Side-chain recognition between a nanobody and a helix-turn-helix domain

The target is a helix-turn-helix domain protein from Micrococcales: MLTTVRELGAALRDARRASGLSQEALAERAGVSRPWLSRLETAANPGAELRKVLDVLTALGLAVKLGPSPKPAFDDDTDPFADMFGDQT

The starting binder is a nanobody, numbered sequentially along its chain: QVQLVESGGGLVQPGGSLRLSCAASGSISSISYMGWYRQAPGKQRELVAHILSNGLTVYADSVKGRFTISRDNAKNTVYLQMNSLKPEDTAVYYCNEKRLRERGGIVPYSGEWDSWGQGTQVTVSS

Backbone model:
């Protein structure tokens, strides 16, 4: 599950590379600039416009699926964010 | 695991046509990119075409307008229609599937998560 801007950016870059599209080609298909796409992929623009993010996903044949957020695990010794990555630490 | 079986290669004269098929069997990810790469002697393997999970297509510039990729989801089969073939299209053509993870990361397309066919030879010569 993607829960951070960094995870989303990395996932988008990997999908783009798997598709064979350059940043320039994907940006053109999604109606965004190449520099904007580069910042999205590297998480250098955490306030990126949601519409543009969705347009990039569509150009990659992807969509958003909503699911329950992972619950934090608590005890005295536990970092409350230990479950932030799903089922591992 | 996905097994990919290619067919349709052969010898053809310049300007001719061939149609490659790639049948996928076994477990198929619902989120995958399928397509074709080719490798000529002494050259690196290069992307020819992909078909994305929503049906959008990606082509190498050298084949745009001449090659058409399509997918029959019911048969898990991908086709490459190759028209106006040129001698520079001579290569071994490999079917490929790249799987995309749903859970927050895309598996690198290295050999661990890529599936490859055995290759089929396409030769364009007079």
């Amino acid at each position: 599950m993607l829960t951070t801007v960094r995870e989303l950016g990395a996932a988008l870059r990997d999908a783009r590379r798997a598709s064979g599209l350059s940043q320039e080609a994907l940006a053109e298909r999604a109606g965004v600039s190449r520099p904007w796409l580069s910042r999205l992929e590297t998480a250098a623009n955490p306030g990126a416009e949601l519409r543009k993010v969705l347009d990039v996903l569509t150009a990659l044949g992807l969509a958003v699926k909503l699911g329950p957020s992972p619950k934090p695990a608590f005890d005295d010794d536990t970092d409350p964010f230990a479950d932030m990555f799903g089922d591992q630490t | 695991q996905v097994q990919l079986v290619e067919s349709g290669g052969g010898l053809v004269q310049p300007g001719g046509s061939l149609r490659l098929s790639c049948a996928a069997s076994g477990s198929i990810s619902s989120i995958s990119y399928m397509g074709w790469y080719r490798q000529a002697p002494g050259k690196q393997r290069e992307l020819v075409a992909h078909i994305l999970s929503n049906g959008l297509t990606v082509y190498a510039d050298s084949v745009k307008g001449r090659f058409t990729i399509s997918r029959d989801n019911a048969k898990n089969t991908v086709y490459l229609q190759m028209n106006s073939l040129k001698p520079e299209d001579t290569a071994v053509y490999y079917c490929n599937e790249k799987r995309l993870r749903e859970r927050g990361g895309i598996v690198p397309y290295s050999g661990e998560w890529d599936s490859w066919g055995q290759g089929t030879q396409v030769t364009v010569s007079s």

All structures are modelled, and every effect on binding is a computational call on the predicted interface, not a measurement.

Judged against the starting nanobody, G104T is predicted to confer no change in binding. In the binder's CDR3 loop, Gly104 only grazes target Met1 and Glu7, and threonine grazes Met1 alone. The position seems too peripheral to matter, and the starting design remains the incumbent, the best so far.

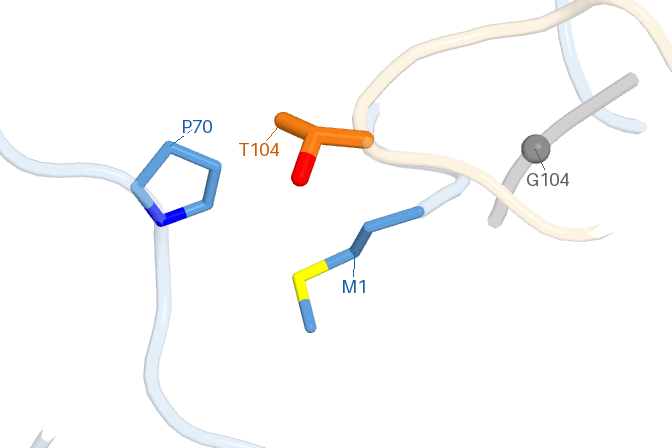
G104T near target Met1 and Pro70, with the old binder laid onto the new pose; in close-ups the old side chain is gray, the new one orange and target residues blue. In every panel, a dashed line is a polar contact in that particular model; the discussion ignores those that don't recur across predictions.

Y33S/K98M is predicted to be harmful to binding. In CDR1, Tyr33 lies against target Ala18 and Ser19 and hydrogen bonds to the backbone of target Leu60, while Lys98 of CDR3 also rests on Ala18. The variant has no reliable pose and is dropped. Serine probably cannot span the distance tyrosine does, though either substitution could be responsible.

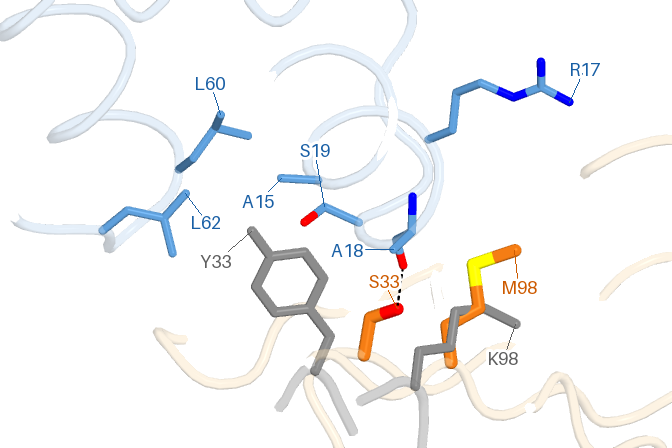
Y33S/K98M with target Ala15, Arg17, Ala18, Ser19, Leu60 and Leu62.

The computed binding call for S32I is a large gain. Ser32 of CDR1 has no steady contact, whereas isoleucine brushes target Leu62. Binder Tyr33 adds a hydrogen bond to the backbone of target Ala15, binder Val58 reaches target Gly20, and binder Leu52 leaves target Ser19. So light a touch hardly explains the effect; the branched, nonpolar side chain may help seat the neighboring tyrosine. This design becomes the incumbent.

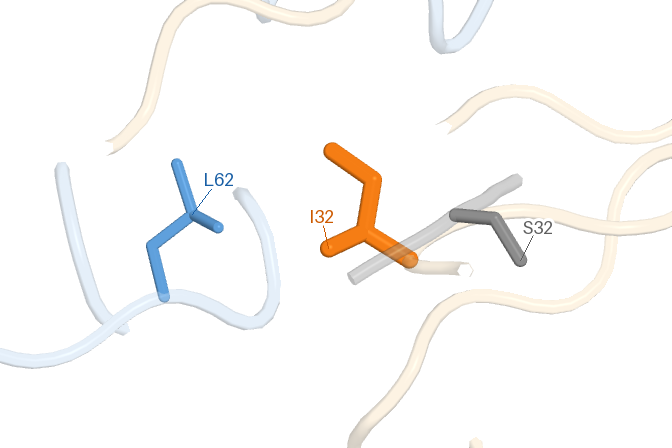
S32I beside target Leu62.

Relative to that incumbent, V58I/G105W weakens predicted binding. Val58 of CDR2 sits against target Gly20 and Leu21, and the longer isoleucine exchanges Gly20 for Ser19. In CDR3, tryptophan reaches target Leu2 where Gly105 had no stable partner. Their effects cannot be separated here, and the pair is not kept.

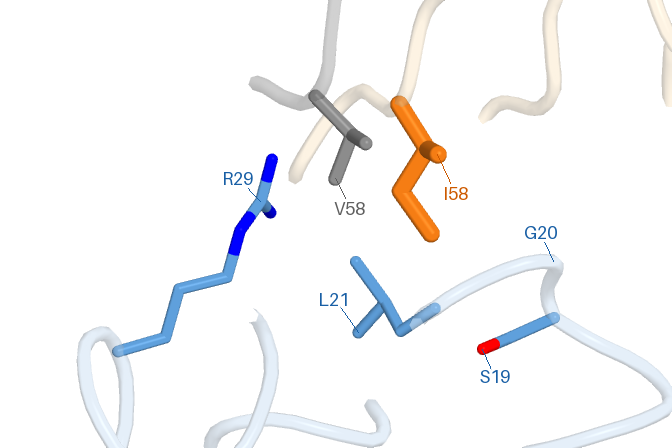
V58I with target Ser19, Gly20, Leu21 and Arg29.

H50N/G105W is expected to benefit binding. His50 of CDR2 hydrogen bonds to the backbone of target Ala18 and Ser19, at the end of a helix, where carbonyl groups typically lack partners. The smaller asparagine preserves those bonds but no longer presses on Ser19, which binder Leu52 now touches again. Trp105 settles on target Leu62, while binder Ile106 leaves target Ala11. Compact hydrogen bonding and added nonpolar burial are both plausible causes, and both substitutions are carried forward.

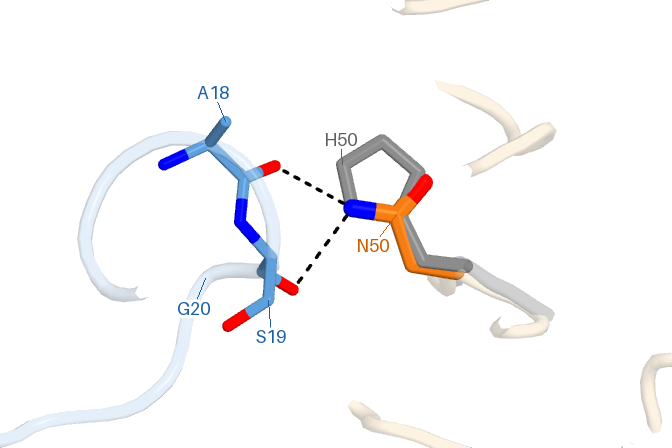
H50N with target Ala18, Ser19 and Gly20.

The modelled call for L56Y/E102D is no change in binding. Tyrosine at CDR2 position 56 rests on target Ala59 just as leucine does, and neither acidic residue at CDR3 position 102 engages the target steadily. With the contacts essentially unaltered, the incumbent stands.

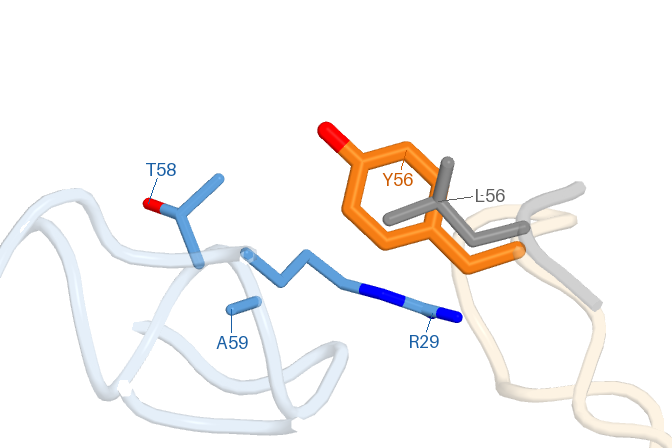
L56Y with target Arg29, Thr58 and Ala59.

Made alone on the incumbent, V58I confers diminished binding in the prediction. The binder side chain again keeps target Leu21 but trades Gly20 for Ser19. This suggests that valine already fills the space beside the target's loop, and that an extra methylene disturbs the fit. It may also explain the loss with V58I/G105W. Valine stays.

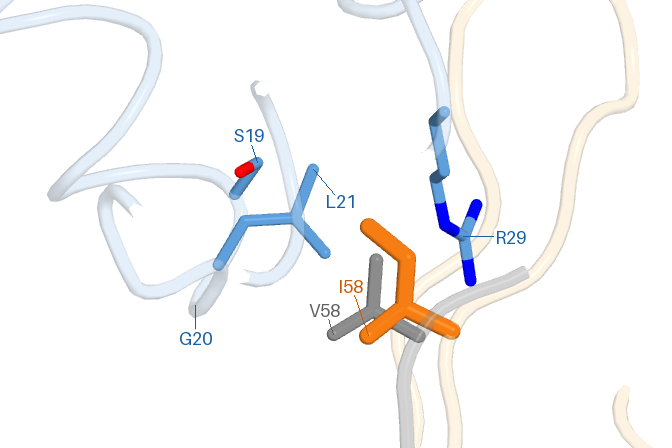
V58I with target Ser19, Gly20, Leu21 and Arg29.

For predicted binding, V107A is inconsequential. Val107 of CDR3 only skims target Asp14, and alanine gives up that contact. A nonpolar group glancing off a carboxylate presumably contributes little. The incumbent is unchanged.

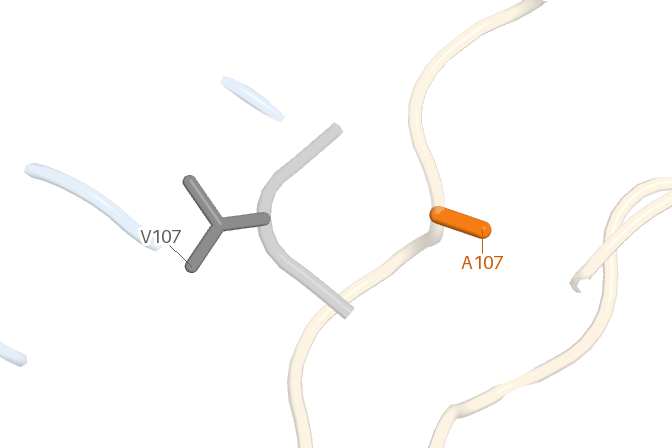
V107A, with the old binder laid onto the new pose and no target residue close enough to draw.

The computed call for N50Y is a large loss of binding. Binder Asn50 hydrogen bonds to the backbone of target Ala18 and Ser19, but with tyrosine the model finds no dependable pose. Since histidine and asparagine both fit, the likely difficulty is that the long phenolic side chain crowds the helix end and carries its hydroxyl beyond the bonding position. Asparagine is retained.

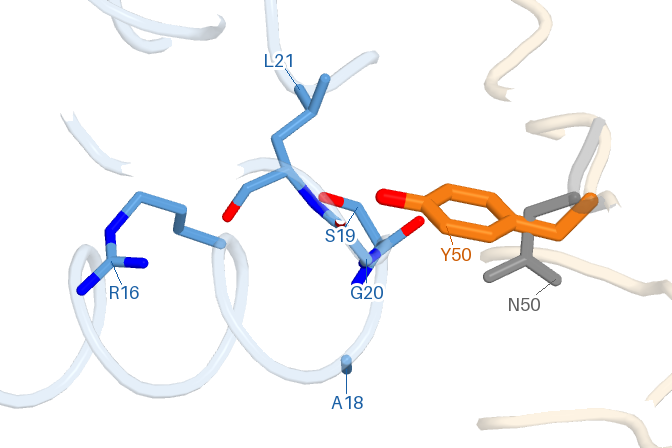
N50Y laid onto the earlier design's pose, with target Arg16, Ala18, Ser19, Gly20 and Leu21.

Against the incumbent, I106P leaves predicted binding about the same. Ile106 of CDR3 has no persistent contact in this background, whereas proline meets target Ala15 and binder Pro108 comes to lie on target Asp14. New contacts evidently need not bring an advantage, and the substitution is not adopted.

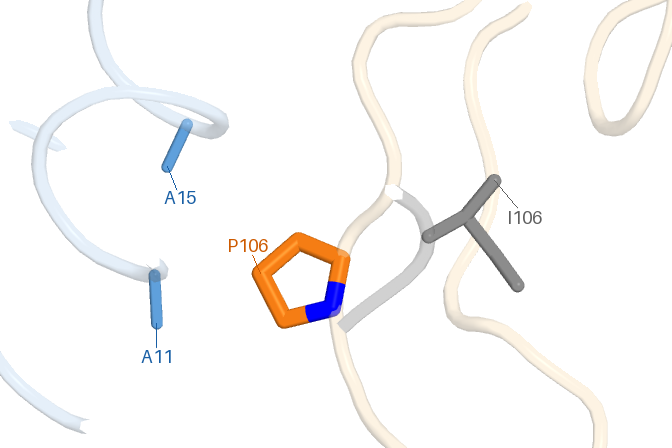
I106P with target Ala11 and Ala15, the old binder laid onto the new pose.

T57Y/Y109W/W113N is predicted to harm binding. CDR2 position 57 keeps its hydrogen bond to target Arg29, as befits a bond made through the binder's backbone. In CDR3, position 109 loses its packing on target Arg17 and position 113 its light touch on Ala18, although binder Ile106 and Pro108 gain target Asp14. The lost aromatic contacts may be the cost, but no substitution is isolated, and none is kept.

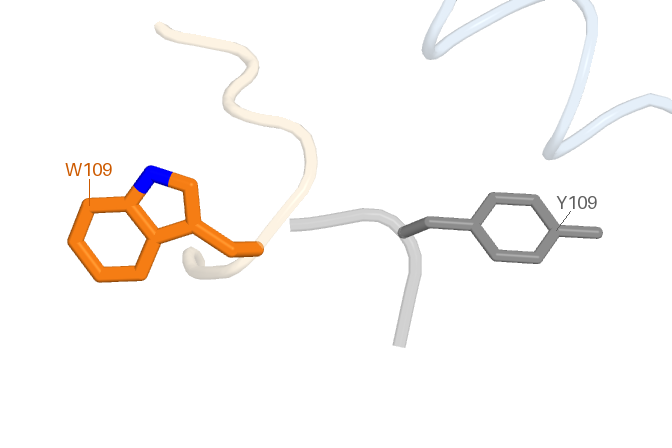
Y109W, with the old binder laid onto the new pose and no target residue close enough to draw.

The binding call for L52S is a predicted loss. Leu52 of CDR2 bridges target Ser19 and Leu60, and serine holds neither. The pose shifts, and binder Tyr33, Ser53 and Asn54 lose their hydrogen bonds to the backbone of target Ala15, Gly61 and Thr58, respectively. The leucine appears to be a nonpolar support that keeps its polar neighbors aligned, and it stays.

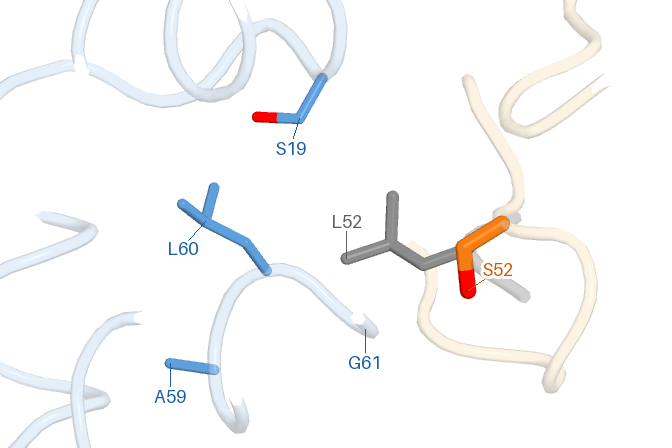
L52S with target Ser19, Ala59, Leu60 and Gly61.

Compared with the incumbent, L56Y/V107A/P108V confers improved binding in the model. Binder Tyr56 now lies against target Arg29 as well as Ala59, a natural pairing of an aromatic ring with arginine. Ala107 gives up the faint contact with target Asp14, and Val108 grazes target Ala11 where proline had no steady partner. The pose shifts: framework Leu47 leaves target Gly20, while binder Trp105 packs on target Thr4 and Glu7 and hydrogen bonds to the latter.

Removing the proline may free CDR3 to place its tryptophan. L56Y and V107A each appeared earlier in neutral designs, but P108V is untested alone, so the credit belongs to the combination, which becomes the incumbent.

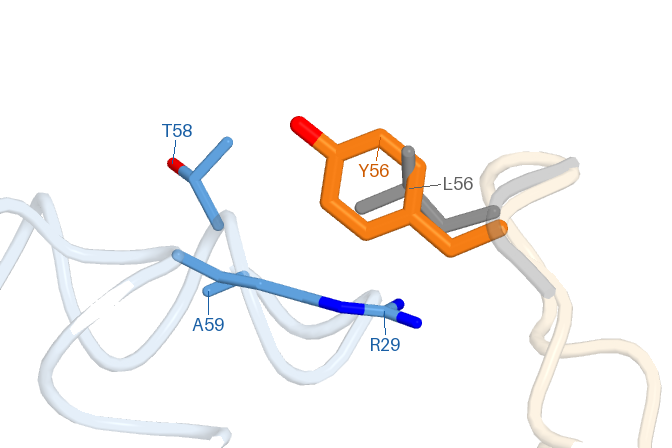
L56Y with target Arg29, Thr58 and Ala59.

For binding, Y33D/N54K is computed to be severely harmful. Binder Tyr33 links the backbone of target Ala15 and Leu60 while covering Ala18 and Ser19. Asn54 of CDR2 bonds to the backbone of target Thr58 and rests on Gly61. No credible pose survives their replacement. A short carboxylate would be ill suited to facing carbonyls, and lysine may be too long for asparagine's place, but their shares are unknown. The pair is discarded.

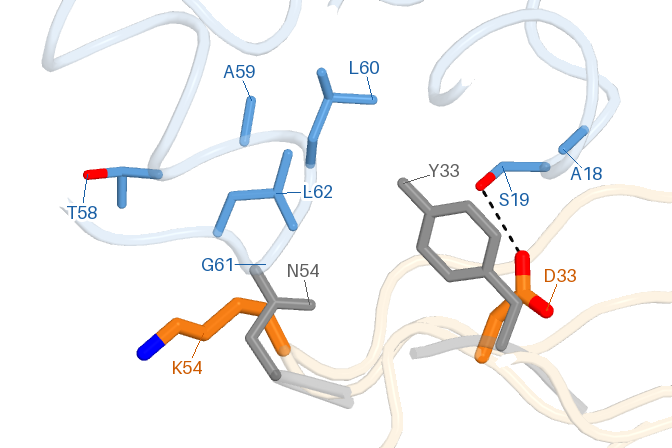
Y33D/N54K with target Ala18, Ser19, Thr58, Ala59, Leu60, Gly61 and Leu62.

The modelled call for Y56N/W105G is a loss of binding. Asparagine at binder position 56 only skims target Arg29 and Ala59. Glycine forfeits the tryptophan's packing on target Thr4, Glu7, Leu8 and Pro70 and its bond to Glu7, and binder Ile106 leaves target Leu8. The result is consistent with a role for either aromatic surface or both, and both remain.

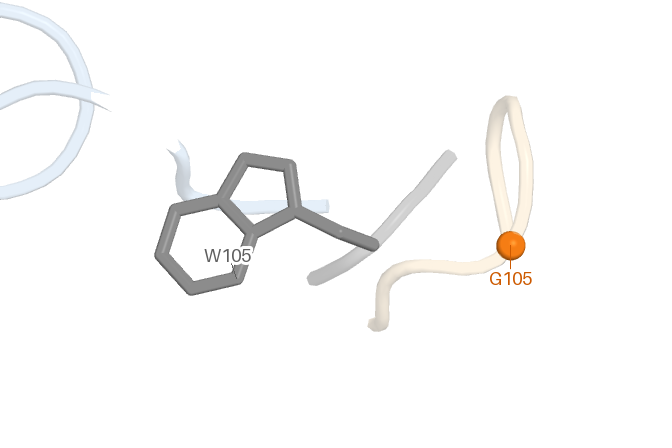
W105G, with the old binder laid onto the new pose and no target residue close enough to draw.

Judged against the incumbent, Y33N/Y56L is expected to diminish binding. Binder Asn33 bonds to the backbone of target Ala18, but lacks tyrosine's packing and its links to Ala15 and Leu60. Leu56 retains target Arg29 and loses Ala59. Binder Asn54 gains a bond to the backbone of target Ala59, while binder Thr57 loses its bond to Arg29. Although never made alone, each replacement of Tyr33 accompanies a loss, which suggests that its ring and reach matter. The incumbent stands.

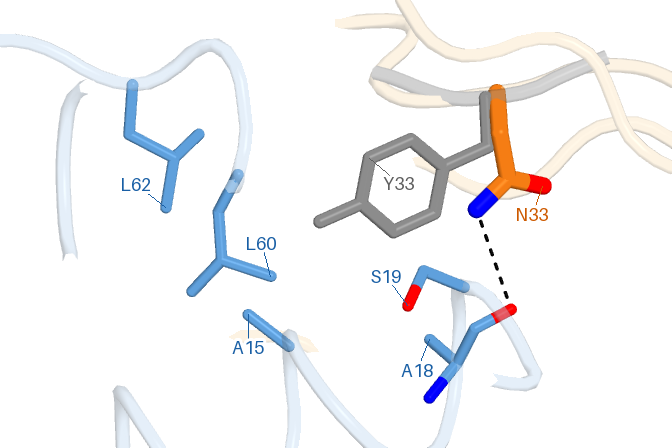
Y33N with target Ala15, Ala18, Ser19, Leu60 and Leu62.

The best design carries S32I/H50N/L56Y/G105W/V107A/P108V, has a confidently modelled interface, and is predicted to bind far better than the starting nanobody: QVQLVESGGGLVQPGGSLRLSCAASGSISSIIYMGWYRQAPGKQRELVANILSNGYTVYADSVKGRFTISRDNAKNTVYLQMNSLKPEDTAVYYCNEKRLRERGWIAVYSGEWDSWGQGTQVTVSS

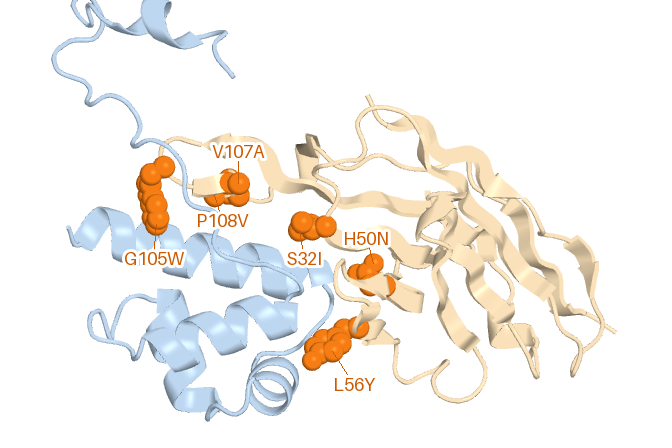
The final complex, with the target pale blue, the binder pale orange and side chains that differ from the start as orange spheres.

The predictions favor a binder that hydrogen bonds to the target's exposed backbone around Ala15 to Ser19 and Thr58 to Gly61. Binder Tyr33 spans both stretches, and compact polar residues, Asn50, Ser53 and Asn54, supply further bonds. Well-sized nonpolar side chains accompany them: Ile32 against target Leu62, Leu52 between target Ser19 and Leu60, and Val58 against target Gly20 and Leu21. Aromatic residues extend the interface in the best combination, with Tyr56 on target Arg29 and Ala59, Trp105 around target Glu7, and Tyr109 on target Asp14 and Ala18.

The predictions disfavor tyrosine at binder position 50, extra length at 58 and a small polar residue at 52. Less certainly, they argue against shortening Tyr33, putting lysine at 54 or stripping away the outer aromatic rings. The substitutions tried singly at 104, 106 and 107 make little predicted difference.